Side-chain changes in a minibinder against an XRE-family transcriptional regulator

The target was a Heliobacteriaceae transcriptional regulator with an XRE-family HTH domain, possibly represented here by only part of the protein: MLSKQLKKLRIESGKTQEELVKELNMSRDTYAGYETGRRSPDYATLKQFADYYSVTTDFLLGRIAPDTVIKQAIGDDKELLSFFEELRTRDDLQLLFKQVRPMSPGDIKKIVRVIKAIEDEETQES

The starting design was a 71-residue minibinder: SLERAKKKLLKEYRRWKKIEKRLIEKSKEYNLSKEARKEVRDILAEFVVSVYDLAQAHDEFIEAAIEDANN

A model of the two together, with the target as the first chain:
């Protein structure tokens, strides 16, 4: 659950709820609600936590986004079901997601430049 | 919203599948000319960008699904 993951990360960082909310400029009552599960953060607040702890939103949602939530969002869309089945079963796709996820758009542009430069080096050698 | 994130994920998935198919088909050519090698490099660059866009769309869909479940 997100609430348990947030509590775990806070405790691992060695901070009280009071200390944490001062750094995040957030009310203590609002944050306490997140840790108890009484309140759920919107996606902007979830990204704020992810940035603070230097993790991805997927990491925060590890066991908090159970199959039922995802299945409800997918519904009966066969194409979307096909995508999630492919992601679940293909280790190569999972690895690619893991590798690109921490990258910025600038990092991707650098990779593209490197790939295209192979042609230039090959042309010079021949 | 969830519906917007769903549409974006489906768009990026369709785009990625088309690019992957092109990459696989081109990589099976036995007589790779200089022009064919350039084409493979260009497709590989598209593939990297498409995987990045697909991963972003996936993450946005997950976030939207959580937000929707909280409302």
């Amino acid at each position: 659950m997100l609430s348990k993951q947030l509590k775990k990360l806070r405790i691992e960082s060695g901070k009280t709820q009071e200390e944490l909310v001062k750094e995040l400029n957030m009310s203590r009552d609002t944050y306490a609600g997140y840790e108890t599960g009484r309140r759920s953060p919107d996606y902007a607040t979830l990204k704020q936590f992810a940035d603070y702890y230097s993790v991805t939103t997927d990491f925060l949602l590890g066991r908090i986004a159970p199959d039922t939530v995802i299945k409800q969002a997918i519904g009966d869309d066969k194409e979307l079901l096909s995508f999630f089945e492919e992601l679940r079963t293909r280790d190569d796709l999972q690895l690619l997601f893991k590798q690109v996820r921490p990258m910025s758009p600038g990092d991707i542009k650098k990779i593209v430049r490197v790939i295209k430069a192979i042609e230039d080096e090959e042309t010079q050698e021949s | 919203s969830l519906e917007r994130a769903k549409k974006k994920l489906l768009k990026e998935y369709r785009r990625w599948k088309k690019i992957e198919k092109r990459l696989i088909e081109k990589s099976k050519e036995y007589n790779l000319s200089k022009e064919a090698r350039k084409e493979v490099r260009d497709i590989l660059a598209e593939f990297v960008v498409s995987v990045y866009d697909l991963a972003q769309a996936h993450d946005e869909f997950i976030e939207a699904a959580i937000e929707d479940a909280n409302n």

The site was mostly helical. The binder's first helix lay along target residues D77 to L93, a mix of acidic and hydrophobic side chains with a basic one at R90. Its second helix ran from near target E119, past V100 and F97, to V69. All structures and outcomes described here were computed, and none was measured. Each mutant was made from the parent, meaning the best design at that point, and compared with it. Changes always refer to binder residues.

Against the parent, A45L with F61L likely lost on predicted binding. Binder A45 had rested against target V112, and binder F61 had sat among target A73, I74, L80 and F84. The mutant could not be placed reliably on the target. Crowding at 45 or poorer filling at 61 could have been responsible, and neither change was kept.

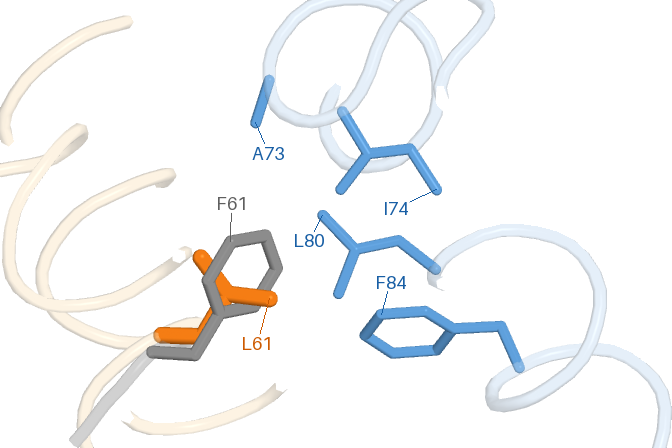
F61L beside target A73, I74, L80 and F84, with the old side chain in gray, the new one in orange and target residues in blue. These views use one predicted model apiece and draw its polar contacts as dashes; the description keeps to bonds found in a majority of the models.

In silico, the affinity of the L9V and F61E mutant declined relative to the parent, and its binding position was uncertain. Binder L9 had touched target L80, F83 and F84, largely the same hydrophobic patch that binder F61 used. Shortening one side chain while putting a charge on the other probably suited that patch poorly, since a carboxylate is costly to remove from water.

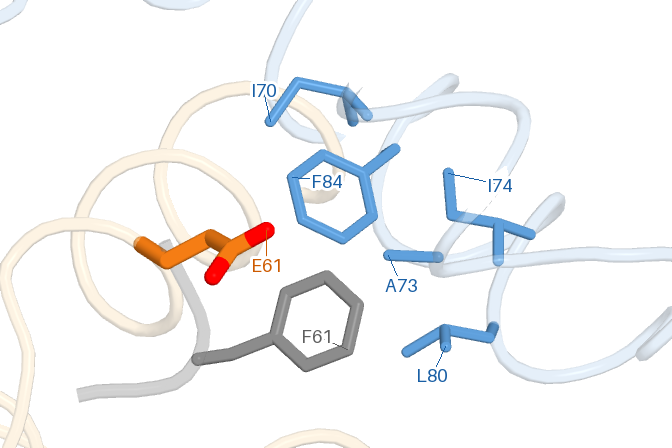
F61E, laid onto the parent's pose, with target I70, A73, I74, L80 and F84.

L2D with L9A seemed to hurt predicted binding. Binder L2 had leaned on target A73, and alanine at binder position 9 has much less reach toward target L80, F83 and F84 than leucine. No dependable pose emerged, so lost hydrophobic contact is only an inference.

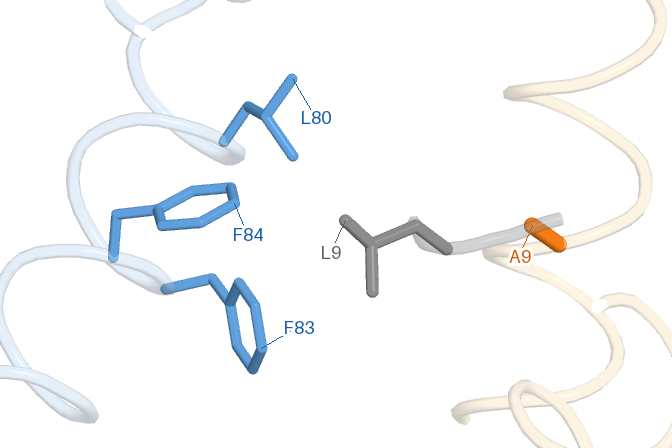
L9A with target L80, F83 and F84.

Compared with the parent, V49K with A65V likely tied on predicted binding. Binder K49 settled against target I108 and binder V65 against target V69, where the old side chains had only grazed the surface. Elsewhere, binder K6 exchanged its salt bridge to target D77 for a hydrogen bond to the backbone of A73. Gains and losses may have cancelled, and the parent stayed.

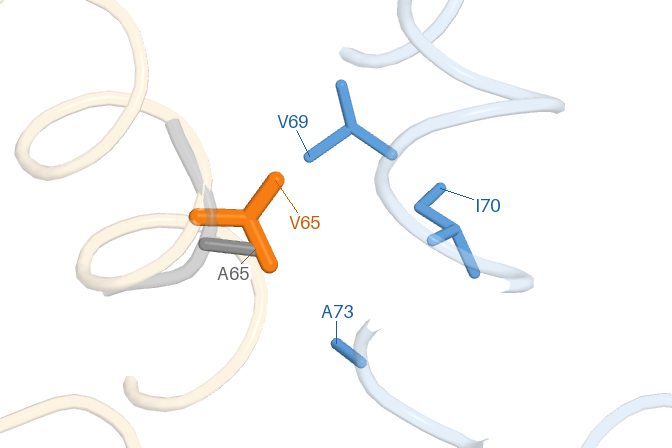
A65V with target V69, I70 and A73.

The computed affinity of the Y13D and D59P mutant fell below the parent's. Binder Y13 had lain against target E79 and F83 and hydrogen-bonded to E86, while binder D59 had paired with target R101. The mutant had no well-defined pose. Aspartate at 13 would face acidic neighbors, and proline at 59 would remove a salt bridge and could distort the helix, so either might explain the decline.

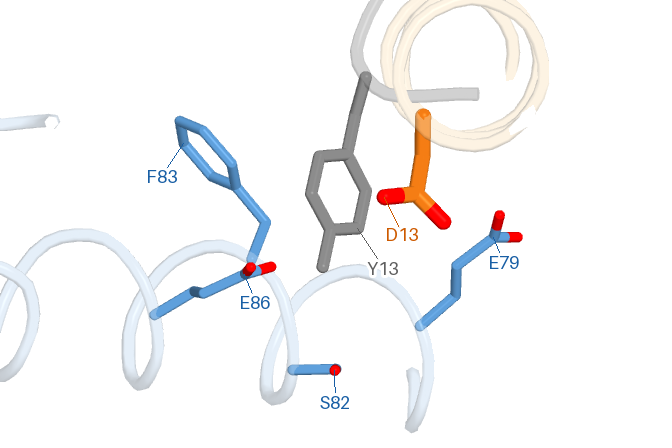
Y13D, laid onto the parent's pose, with target E79, S82, F83 and E86.

L9A with F61Y appeared to weaken modelled binding, leaving no trustworthy placement on the target. Tyrosine kept the ring at 61 but brought a hydroxyl to the nonpolar surroundings of target I74, L80 and F84. Because L9A had already appeared in a losing mutant, the result could not be pinned on the tyrosine.

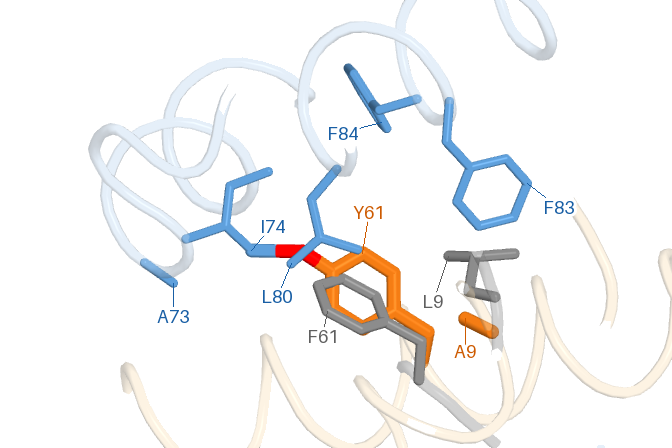
F61Y and L9A with target A73, I74, L80, F83 and F84.

Against the parent, Y13F with N70D likely drew level on predicted binding and was not adopted. Binder F13 lost the hydrogen bond to target E86 but nestled against E79, S82, F83 and E86. Binder position 70 had no lasting contact either way. This suggested that the ring at 13 mattered more than its hydroxyl.

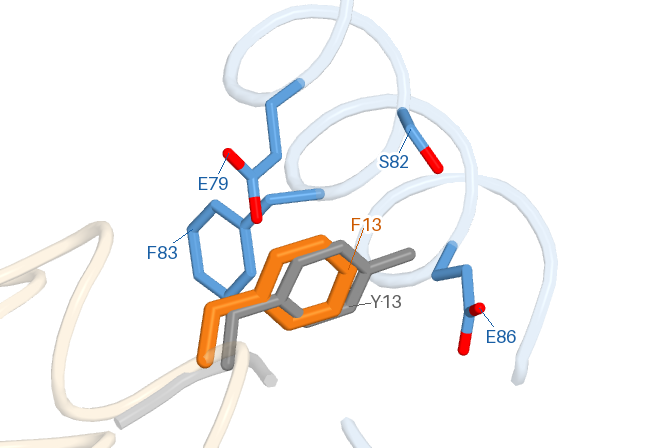
Y13F with target E79, S82, F83 and E86.

In silico, the affinity of the A55V and E63Q mutant improved over the parent. Binder A55 had reached only target F97, whereas valine also met V100 and R101. Binder position 63 stayed off the interface. The extra methyl groups plausibly filled spare room, although the two changes were not tested separately. The gain came even though binder K6 lost its salt bridge to target D77 and binder Y52 lost its hydrogen bond to the backbone of target M103. This mutant became the parent.

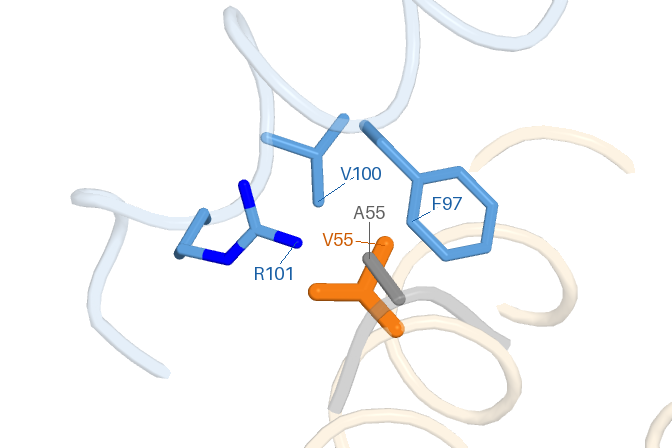
A55V with target F97, V100 and R101.

R37A with I62T seemed to reduce predicted binding. Binder R37 had only brushed target E122, so alanine gave up little direct contact. Binder I62 had spanned target I70 and F84, and the smaller, more polar threonine held only I70. Uncovering F84 was the more likely cost.

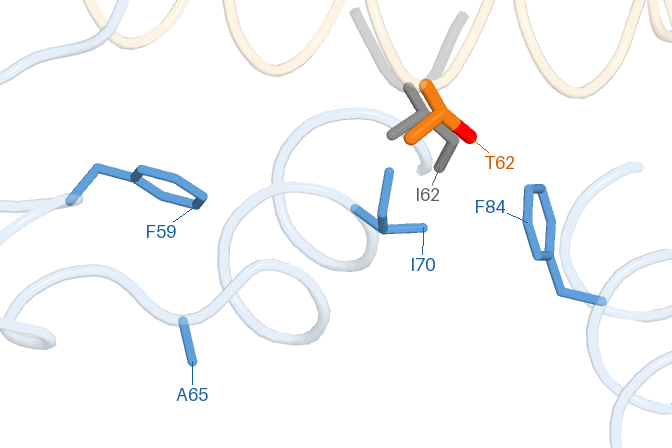
I62T with target F59, A65, I70 and F84.

Set against the parent, R4E with Y52F likely won on predicted binding. Binder F52 kept the tyrosine's contacts with target V100, P105 and I108 and added S104. The hydroxyl had already lost its hydrogen bond to the target in the parent, so a plain ring may have fitted more comfortably. Binder position 4 made no persistent contact, though an indirect effect of its charge could not be excluded. Both changes were carried forward.

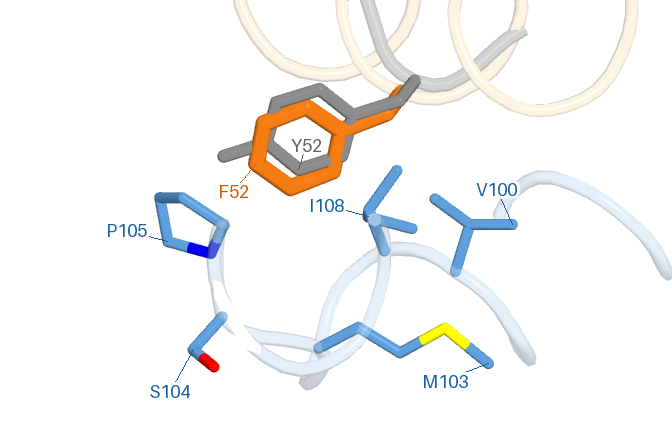
Y52F with target V100, M103, S104, P105 and I108.

The modelled affinity of the L10M and V51I mutant dropped relative to the parent. Binder M10 still touched target E79 and L80 but no longer D77, and binder I51 kept target L96 while losing V100. Both changes preserved hydrophobic character, which suggested that shape mattered at one or both positions.

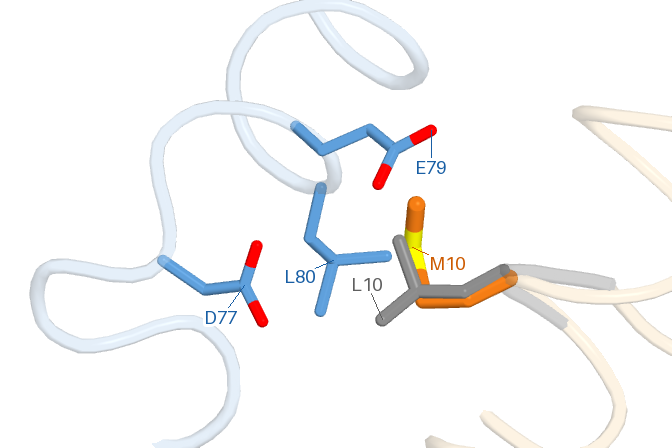
L10M with target D77, E79 and L80.

R14N with K17N seemed to hurt computed binding. Binder R14 and K17 had formed salt bridges with target E79 and E86, respectively, and the short, neutral asparagines scarcely reached those partners. This acidic stretch of the target probably favored having some long, positively charged side chains opposite it.

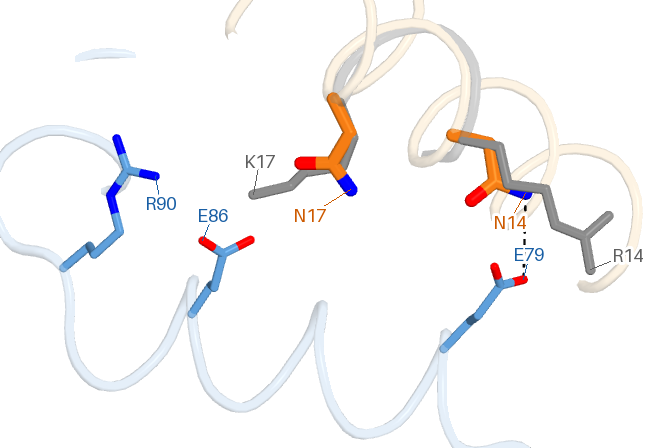
K17N and R14N with target E79, E86 and R90.

Against the parent, R14Y with E20K likely tied on predicted binding. Binder Y14 lost hold of target E79, but binder K17 switched from target E86 to E79. Binder K20 took over target E86, giving up the glutamate's salt bridge to target R90 and sitting near that like charge. Both target acids thus still had partners, which may explain the tie. The parent was retained.

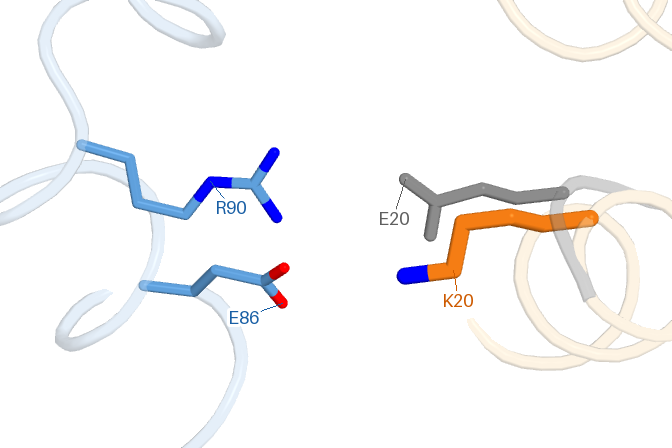
E20K with target E86 and R90.

In silico, the affinity of the L2V and A65L mutant was on par with the parent. Binder L65 made fuller contact than alanine, lying against target V69, I70 and A73. However, binder V2 no longer held target A73, and binder A69 came away from target V69. Contact seemed to have been redistributed with little net gain, and neither change was kept.

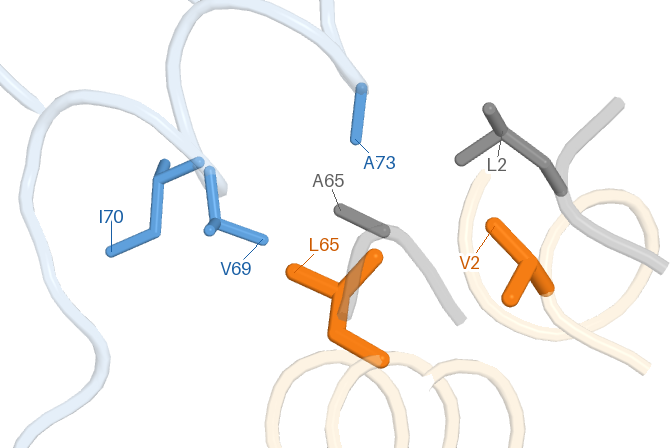
A65L and L2V with target V69, I70 and A73.

L2F with K17E appeared to weaken predicted binding. Binder F2 touched target A73 just as leucine had. At binder position 17, a salt bridge with target E86 gave way to neighboring negative charges. That repulsion was the most plausible cause, although binder F61 also lost contact with target I74.

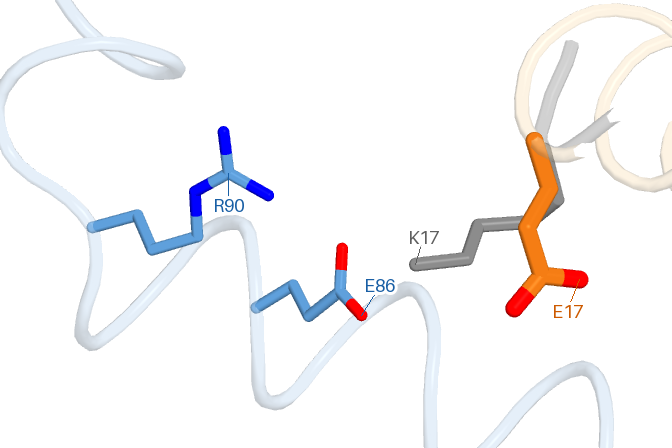
K17E with target E86 and R90.

Compared with the parent, K6G with L54I likely lost by a wide margin on predicted binding. Binder K6 had lain across target D77 and L80, and binder L54 had fitted against target F83 and F97. No reliable complex was obtained for the mutant. Glycine removes the side chain and tends to loosen a helix, while isoleucine branches closer to the backbone than leucine and may have fitted the rings poorly. Their shares of the loss remained unknown.

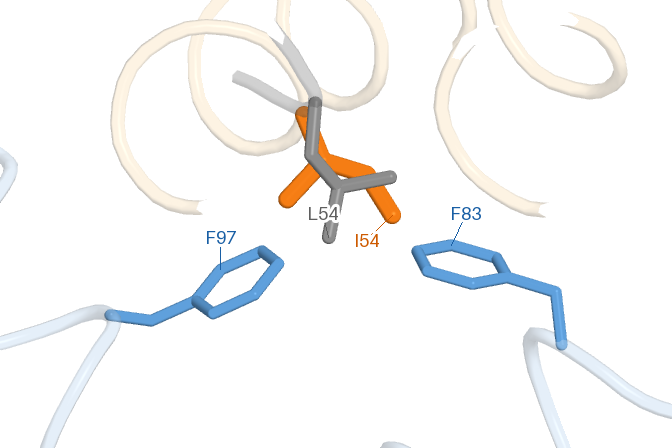
L54I with target F83 and F97.

The computed affinity of the L10R and F52M mutant declined from the parent's. Binder R10 gained a salt bridge to target D77 but lost the leucine's contact with L80. Binder M52 held target V100 and I108 but not S104 or P105. The new charge pair apparently did not make up for the surface that the leucine and the ring had covered.

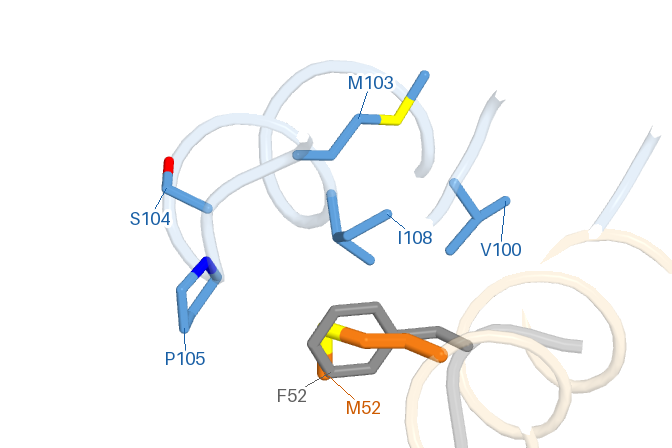
F52M with target V100, M103, S104, P105 and I108.

K6R with Q56K seemed to help predicted binding. Where the lysine had rested on target D77 and L80, binder R6 hydrogen-bonded to the backbone of target A73 and I74, a role that suits arginine's broad guanidinium group. Binder position 56 remained clear of the target, while binder D59 drew closer to target R101. The new hydrogen bonds may have contributed, as may the added positive charge at 56. Both changes passed into the parent.

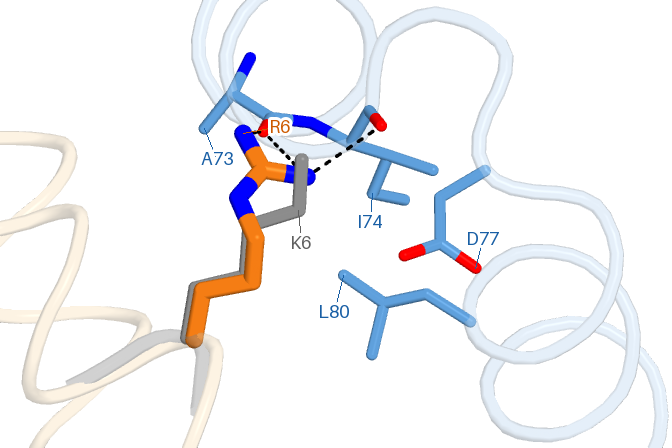
K6R with target A73, I74, D77 and L80.

Against the parent, E35K with F61W likely won on predicted binding, and the pair was kept. Binder W61 retained target A73, I74, L80 and F84 and extended to I70, so the larger ring probably filled this hydrophobic pocket more completely. Binder position 35 had no regular contact, but its effect was not isolated. Nearby, binder R6 traded its backbone hydrogen bonds for a salt bridge with target D77 and contact with L80, and binder L2 left target A73.

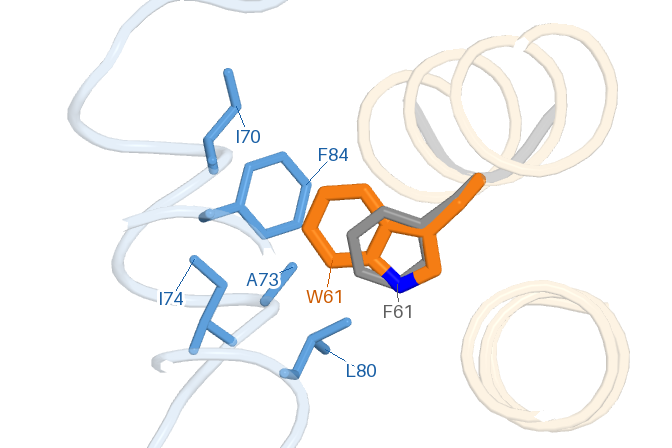
F61W with target I70, A73, I74, L80 and F84.

The best design overall carried R4E, K6R, E35K, Y52F, A55V, Q56K, F61W and E63Q. It was predicted to bind far better than the starting design, and its interface was modelled with confidence.

Its sequence was: SLEEARKKLLKEYRRWKKIEKRLIEKSKEYNLSKKARKEVRDILAEFVVSVFDLVKAHDEWIQAAIEDANN

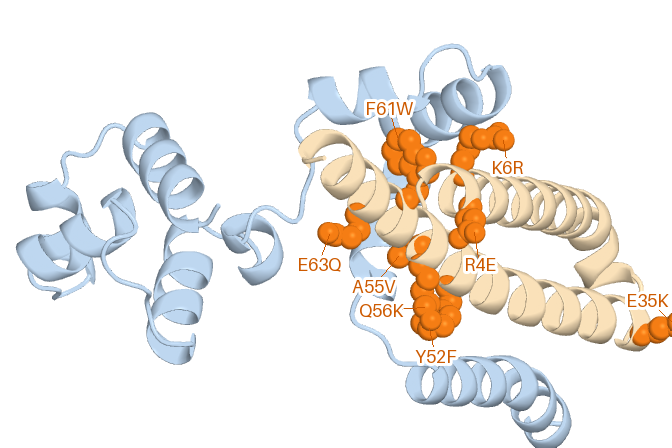
The whole final complex, with the target in pale blue, the binder in pale orange and side chains that differ from the start as orange spheres.

Overall, the predictions favored a hydrophobic center, with binder L9, L54, W61 and I62, alongside the unvaried H58, covering the target from I70 and I74 through L80, F83 and F84 to F97. They preferred a large aromatic side chain at binder position 61, valine at 55 against target F97, V100 and R101, and phenylalanine at 52 beside target P105 and I108. At binder position 13, either tyrosine or phenylalanine served. Along the target's acidic D77, E79 and E86, they favored long basic side chains on the binder, with arginine at 6, lysine at 17 and some freedom in how positions 14 and 20 supplied further charge.

The predictions went against mutants that put smaller or more polar residues at binder positions 9, 61 or 62, acids at 13 or 17, or glycine or proline in the helices. Even conservative replacements of binder L10, V51 and L54 appeared only in losing mutants, and extra bulk at 65 brought no evident gain. Because every mutant carried two changes, each of these single-position preferences remains an inference.